# Side-chain preferences of a minibinder against an iron-molybdenum cofactor biosynthesis domain

The binder covers a surface made of an exposed β-strand, the helical segments on either side of it and a C-terminal tail. This surface belongs to the target, a dinitrogenase iron-molybdenum cofactor biosynthesis domain-containing protein from Hyphomicrobiales. All structures and changes in binding described here come from computation, not experiment.

Target sequence: MTGRIDVARVAIGTHSGVRVSEHFGQATRFEIWEVRSEGSRLVETRVNRPACGSGDDRADEIMDASVAAVADCRAVVVARIGECALTRLGKLGILAFETDDTVDDTVRQLAGYAGLFERENT

Starting binder, 68 residues: QEEEEKKRIYSVLKNLLEKGGPPPFRRLMFSEKQLEYLKEFYEENKEEFEKNPEAEKVYQEFLESANQ

In the starting model, binder helix 1 rests against target Gly90, Lys91 and Gly93, and helix 2 meets target Gln109 and Tyr113. Binder residues 27 and 29 pair with the backbone of the target strand at Glu98 and Ala96, and helix 3 begins beside target Glu83. Each step alters the best design so far, and substitutions always refer to the binder.

## The target helix and its neighboring strand

Step 1 introduces Gln34Tyr in helix 3, where the glutamine only grazes target Leu86 and Gly90. For the binder carrying Gln34Tyr, predicted association is strongly disfavored relative to the starting design. The variant cannot be placed reliably on the target, and Gln34 stays. There may be too little room for an aromatic ring.

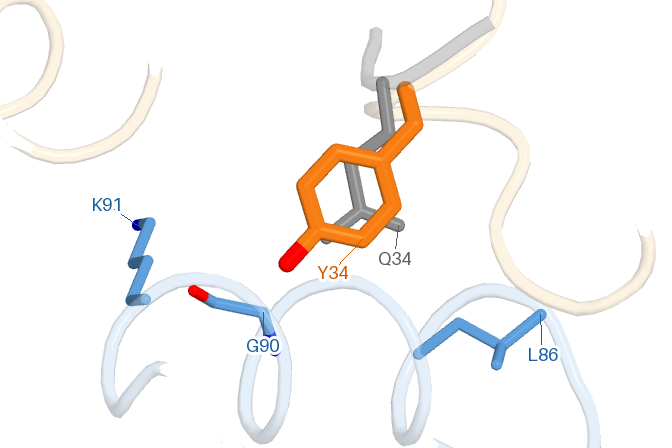
Gln34Tyr, overlaid on the earlier design's pose, with the old side chain gray, the new one orange and target Leu86, Gly90 and Lys91 blue. Here and below, any dashes link polar atoms that lie close in one sampled model; the description keeps to bonds found in a majority of the models.

Step 2 makes Glu4Leu in helix 1, replacing a glutamate that has no persistent target contact. The prediction classes Glu4Leu as affinity-enhancing, and it is carried forward. Leu4 lies against target Leu92 and Gly93, while binder Arg8 gains a hydrogen bond to the Gly93 backbone and contact with target Leu95. Either the added nonpolar contact or the removal of a negative charge near target Glu120 could be responsible.

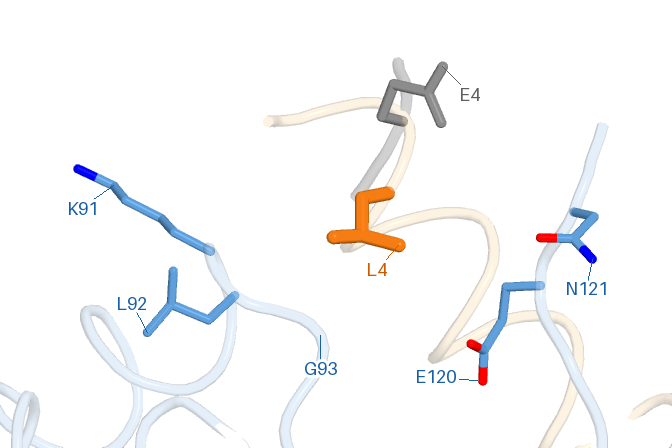
Glu4Leu beside target Lys91, Leu92, Gly93 and Glu120.

Step 3 combines Gln1Ser and Met29Val. The N-terminal glutamine brushes target Lys91, while Met29, in the loop after helix 2, contacts target Ile81, Leu86 and Glu98 and pairs with the Ala96 backbone. Given both substitutions, the variant is expected to surpass the best design so far in binding, and both are kept. Ser1 forms a main-chain hydrogen bond with target Lys91. Val29 preserves the strand pairing and trades contact with target Ile81 for packing against Ala96. A β-branched residue plausibly suits this extended backbone, but the two contributions cannot be separated.

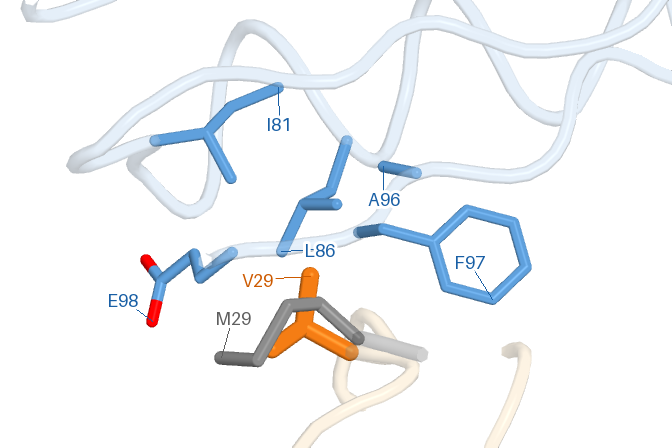
Met29Val among target Ile81, Leu86, Ala96, Phe97 and Glu98.

## Helix 1 and the approach to helix 3

Step 4 pairs Lys7Tyr with Arg8Phe in helix 1. Lys7 hydrogen-bonds to the backbone of target Asn121. Arg8 bonds to the backbone of target Gly93, touches Leu95 and forms a salt bridge with Glu120, although it lies near the like-charged target Arg74. The double change is predicted to hurt binding and is discarded. Tyr7 only skims the target's tail, and Phe8 rests against target Arg74, Gly93 and Glu120. Lost polar interactions or the bulk of the rings may account for the decline.

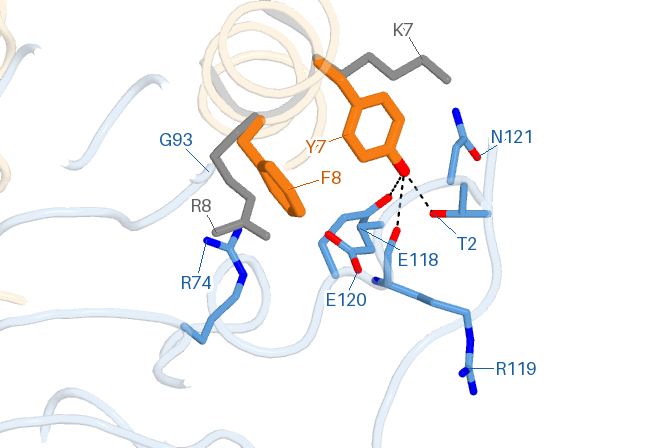
Lys7Tyr and Arg8Phe near target Arg74, Gly93 and Glu118 through Asn121.

Step 5 introduces Arg27Phe and Ser31Lys. Arg27, at the end of helix 2, pairs with the backbone of target Glu98, and the loop residue Ser31 lightly touches target Glu83, Leu86 and Thr87. The substitutions leave the modelled hold on the target much looser than that of the best design so far, and neither is kept. No dependable bound structure emerges, so contacts cannot show which is responsible.

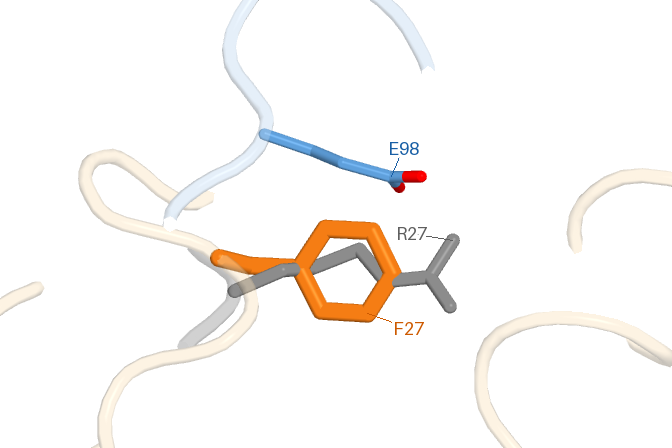
Arg27Phe beside target Glu98.

Step 6 changes the same lightly contacting serine alone, with Ser31Phe. For this binder, computed association is strongly disfavored relative to the best design so far, and serine remains. The binding geometry becomes uncertain. A residue with little contact may still occupy a confined space, here one that probably cannot take a phenyl ring.

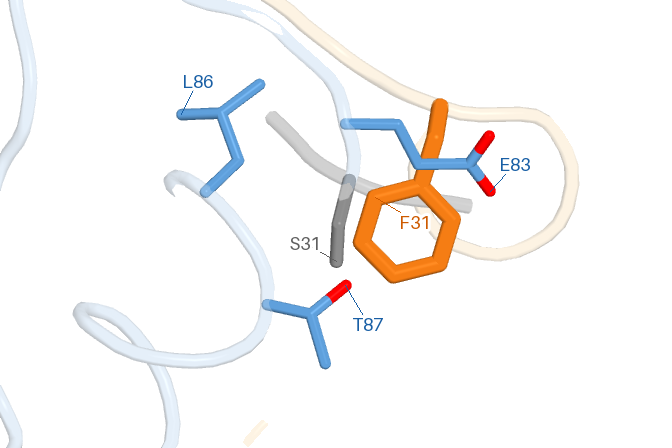
Ser31Phe with target Glu83, Leu86 and Thr87.

Step 7 makes Arg8Val, removing the side chain that bonds to target Gly93 and Glu120. The substitution is predicted to be affinity-neutral, so Arg8 stays. Val8 still contacts target Gly93, Leu95 and Glu120, while binder Gln34 loses a hydrogen bond to target Leu86. The arginine's polar interactions thus appear dispensable, perhaps because repulsion from target Arg74 offsets them.

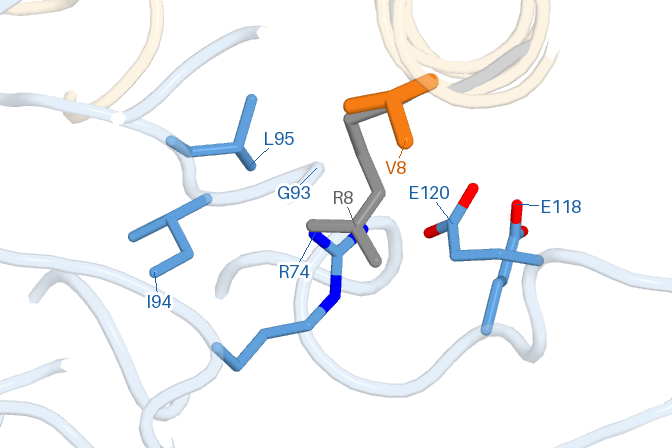
Arg8Val with target Arg74, Gly93, Leu95 and Glu120.

Step 8 places Leu4Thr where leucine lies against target Leu92, Gly93 and Glu120. Given Leu4Thr, the variant is expected to roughly equal the best design so far in binding, and it is not adopted. Thr4 makes only glancing contacts, and binder Arg8 exchanges its salt bridge for a hydrogen bond to the backbone of target Gly115. This suggests that the gain in step 2 owes more to removing glutamate than to leucine's packing.

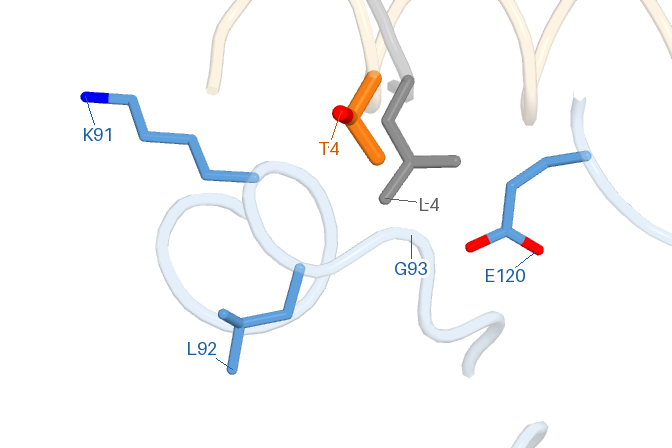
Leu4Thr beside target Lys91, Leu92, Gly93 and Glu120.

Step 9 replaces the same leucine with a longer, more flexible side chain through Leu4Met. The change is computed to be neutral for binding, and Leu4 is retained. Met4 keeps the contacts with target Leu92 and Gly93. Three differently shaped, uncharged residues perform alike here, consistent with charge mattering more than fit.

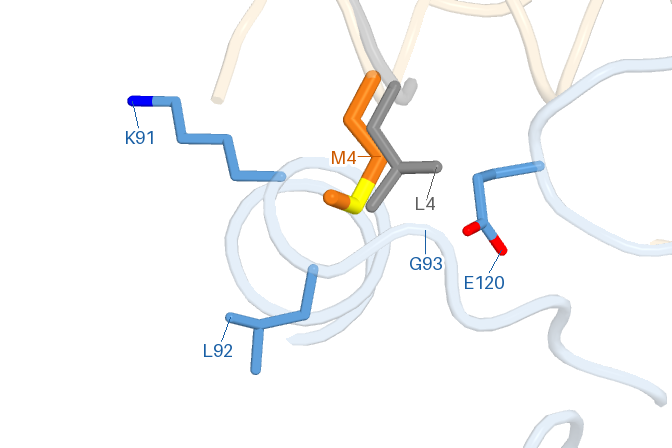
Leu4Met beside target Lys91, Leu92, Gly93 and Glu120.

Step 10 makes Gln34Asn, shortening a side chain that now hydrogen-bonds to the backbone of target Leu86. Gln34Asn leaves the predicted hold on the target far looser, and it is dropped. No reliable complex is obtained. The shorter amide may fail to reach the target, but this is at most a partial explanation, since the starting design docks without that bond.

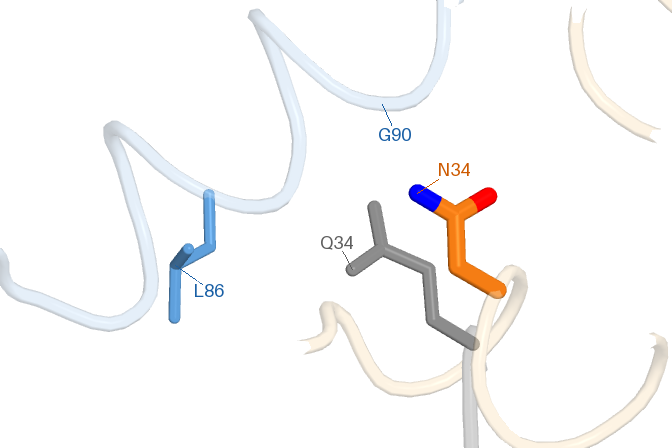
Gln34Asn near target Leu86 and Gly90.

Step 11 introduces Ser31Pro at the loop position bordering target Glu83, Leu86 and Thr87. For the binder carrying proline, modelled association is heavily disfavored relative to the best design so far, and Ser31 stays. The variant has no well-defined placement. Proline removes both the hydroxyl and the backbone NH and restricts the chain, so it may distort the entry into helix 3.

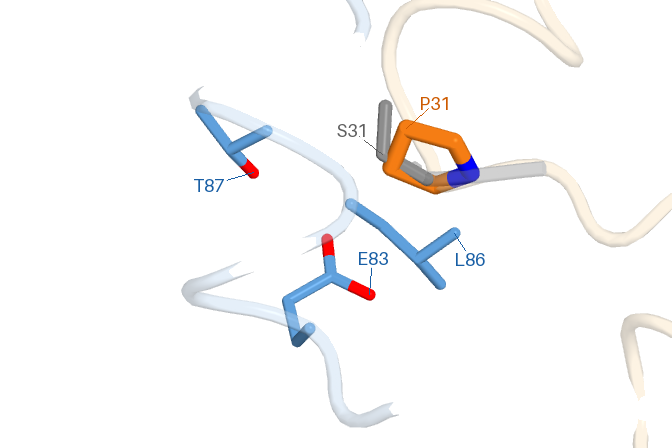
Ser31Pro with target Glu83, Leu86 and Thr87.

Step 12 combines Ser31Gly and Gln34Val, replacing both the serine that grazes target Leu86 and the glutamine that bonds to its backbone. The prediction marks the pair as strongly affinity-reducing, and neither is carried forward. The bound arrangement is again unresolved. Glycine may loosen the loop and valine may weaken helix 3, but their effects are not isolated.

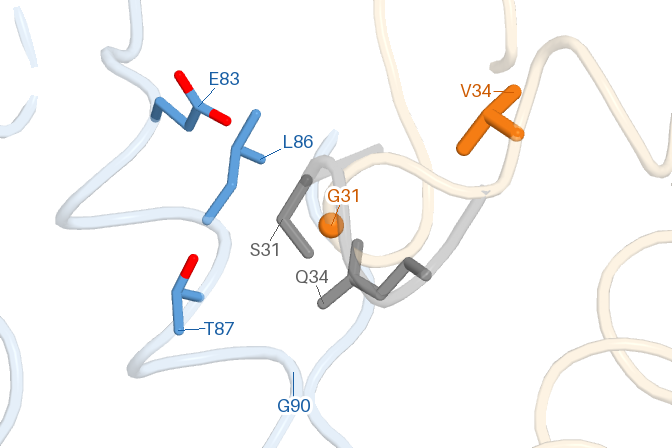
Ser31Gly and Gln34Val near target Glu83, Leu86, Thr87 and Gly90.

## The target-facing sides of helices 1 and 2

Step 13 introduces Glu5Met and Arg27Lys. Glu5 in helix 1 rests on target Gly90, and Arg27 pairs with the backbone of target Glu98. With these substitutions, the variant is expected to bind better than the best design so far, and both are adopted. Met5 spreads across target Thr87, Gly90 and Lys91. Lys27 keeps the backbone pairing, lies along target Phe97 and Thr99, and adds a salt bridge to Asp101 and a hydrogen bond to Gln109. Binder Glu2 also gains a salt bridge with target Lys91, while binder Gln34 loses its hydrogen bond. Broader contact at either substituted site could explain the gain.

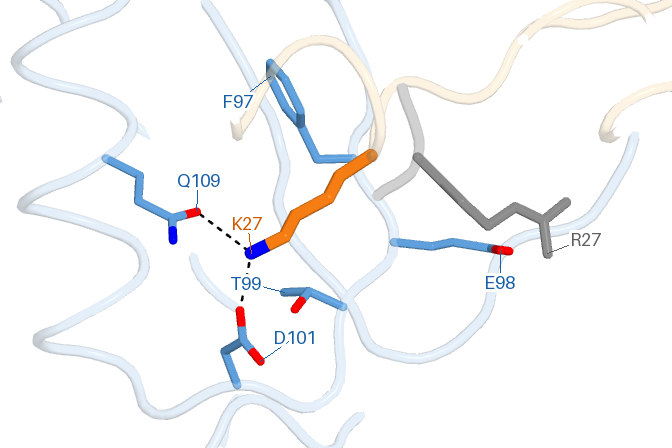
Arg27Lys among target Phe97, Glu98, Thr99, Asp101 and Gln109.

Step 14 makes Arg8Asp and Asn15Leu in helix 1. Arg8 now touches target Leu95, forms a salt bridge with Glu120 and bonds to the backbones of Gly115 and Glu118. Asn15 contacts target Gly115 and hydrogen-bonds to Glu118. The combined change is predicted to hurt binding and is set aside. Asp8 forms a salt bridge with target Arg119 in place of the arginine's contacts, and Leu15 meets target Gly115 and Leu116. The new interactions apparently fail to repay the lost packing and hydrogen bonds, though either substitution could dominate.

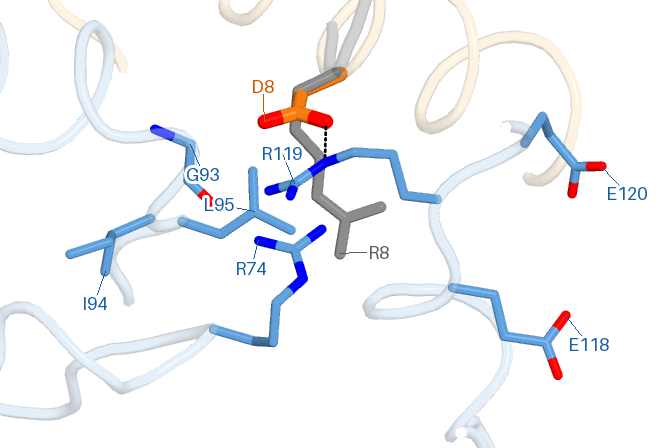
Arg8Asp with target Arg74, Leu95, Glu118, Arg119 and Glu120.

Step 15 makes Phe25Ile in helix 2, where the phenyl ring lies against target Tyr113. Phe25Ile leaves the computed hold on the target tighter than that of the best design so far, and it is kept. Ile25 scarcely reaches Tyr113, and binder Pro24 loses its own contact with that residue. The contacts do not explain this improvement.

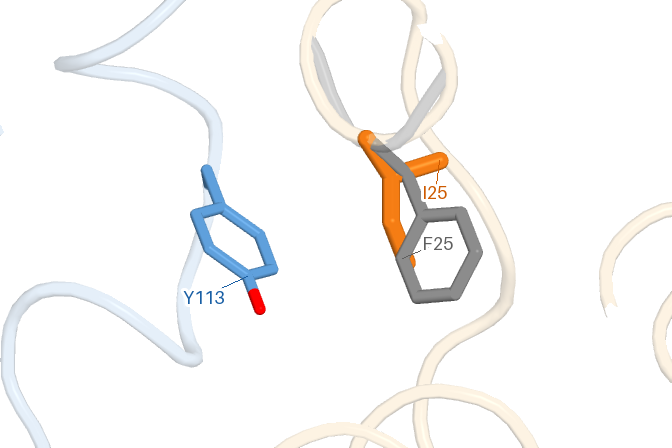
Phe25Ile beside target Tyr113.

Step 16 alters the adjacent position with Pro24Ile, replacing a proline that contacts target Gln109 and Leu110. For the binder carrying Pro24Ile, predicted association is favored over the best design so far, and the substitution is retained. Ile24 keeps both contacts and adds target Phe97 and Tyr113, and binder Ile25 now settles against Tyr113 too. Better filling of this largely hydrophobic patch is the likely cause. Binder Lys27 meanwhile loses its bonds to target Asp101 and Gln109, suggesting that they are not essential.

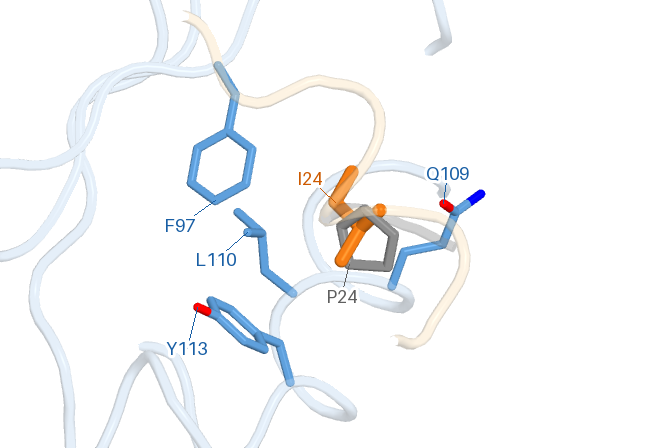
Pro24Ile among target Phe97, Gln109, Leu110 and Tyr113.

## The acidic edges of the site

Step 17 combines Ser11Asp and Asn15Tyr in helix 1. Ser11 sits at the fringe of target Glu118 and Glu120, while Asn15 contacts target Ala114 and Gly115 and bonds to the Gly115 backbone. The pair is predicted to be affinity-reducing and is not kept. Asp11 brings a negative charge close to target Glu118, and Tyr15 extends its contact to target Tyr113 but lacks the hydrogen bond. Repulsion, the missing bond or both may be responsible.

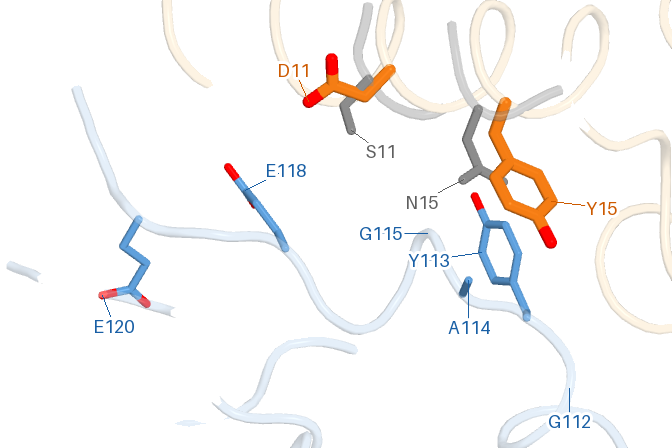
Ser11Asp and Asn15Tyr near target Tyr113, Ala114, Gly115, Glu118 and Glu120.

Step 18 reverses a charge at the start of helix 3 with Glu32Lys. Glu32 lies against the like-charged target Glu83 and hydrogen-bonds to it through the binder backbone. Given Glu32Lys, the variant is expected to bind about as well as the best design so far, so Glu32 remains. Lys32 preserves the packing and the hydrogen bond but forms no salt bridge, suggesting that this contact depends little on side-chain charge.

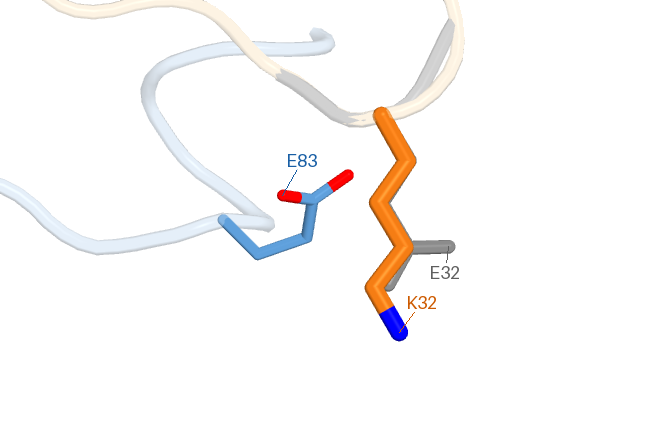
Glu32Lys beside target Glu83.

## The whole interface

The best design overall comes from step 16 and carries Gln1Ser, Glu4Leu, Glu5Met, Pro24Ile, Phe25Ile, Arg27Lys and Met29Val. It is predicted to bind far better than the starting design, and its interface is modelled with confidence.

Final binder sequence: SEELMKKRIYSVLKNLLEKGGPPIIRKLVFSEKQLEYLKEFYEENKEEFEKNPEAEKVYQEFLESANQ

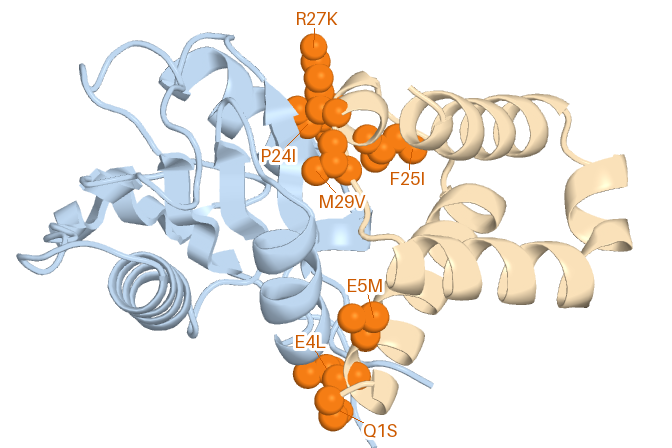
The final complex, with the target pale blue, the binder pale orange and side chains that differ from the start shown as orange spheres.

The predictions favor a binder that pairs its backbone with target Ala96 and Glu98 and surrounds that pairing with nonpolar contact. Isoleucine is preferred to proline at binder position 24, facing target Phe97, Leu110 and Tyr113, and to phenylalanine at position 25. Binder Leu28, never varied, covers target Leu95 and Phe97. Lys27 and Val29 carry the binder's side of the strand pairing, although each is supported only jointly with a second substitution, to Met5 and Ser1 respectively.

Along binder helix 1, the predictions favor an uncharged residue at position 4, whether leucine, methionine or threonine, and accept arginine or valine at position 8, both of which reach target Leu95. They disfavor aromatic residues together at 7 and 8, and aspartate at 8 or 11 combined with a larger, less polar replacement for Asn15. Binder position 32 accepts either charge. Its neighbors Ser31 and Gln34 are best preserved despite their sparse contacts, because every variant that alters either shows a large loss in predicted binding.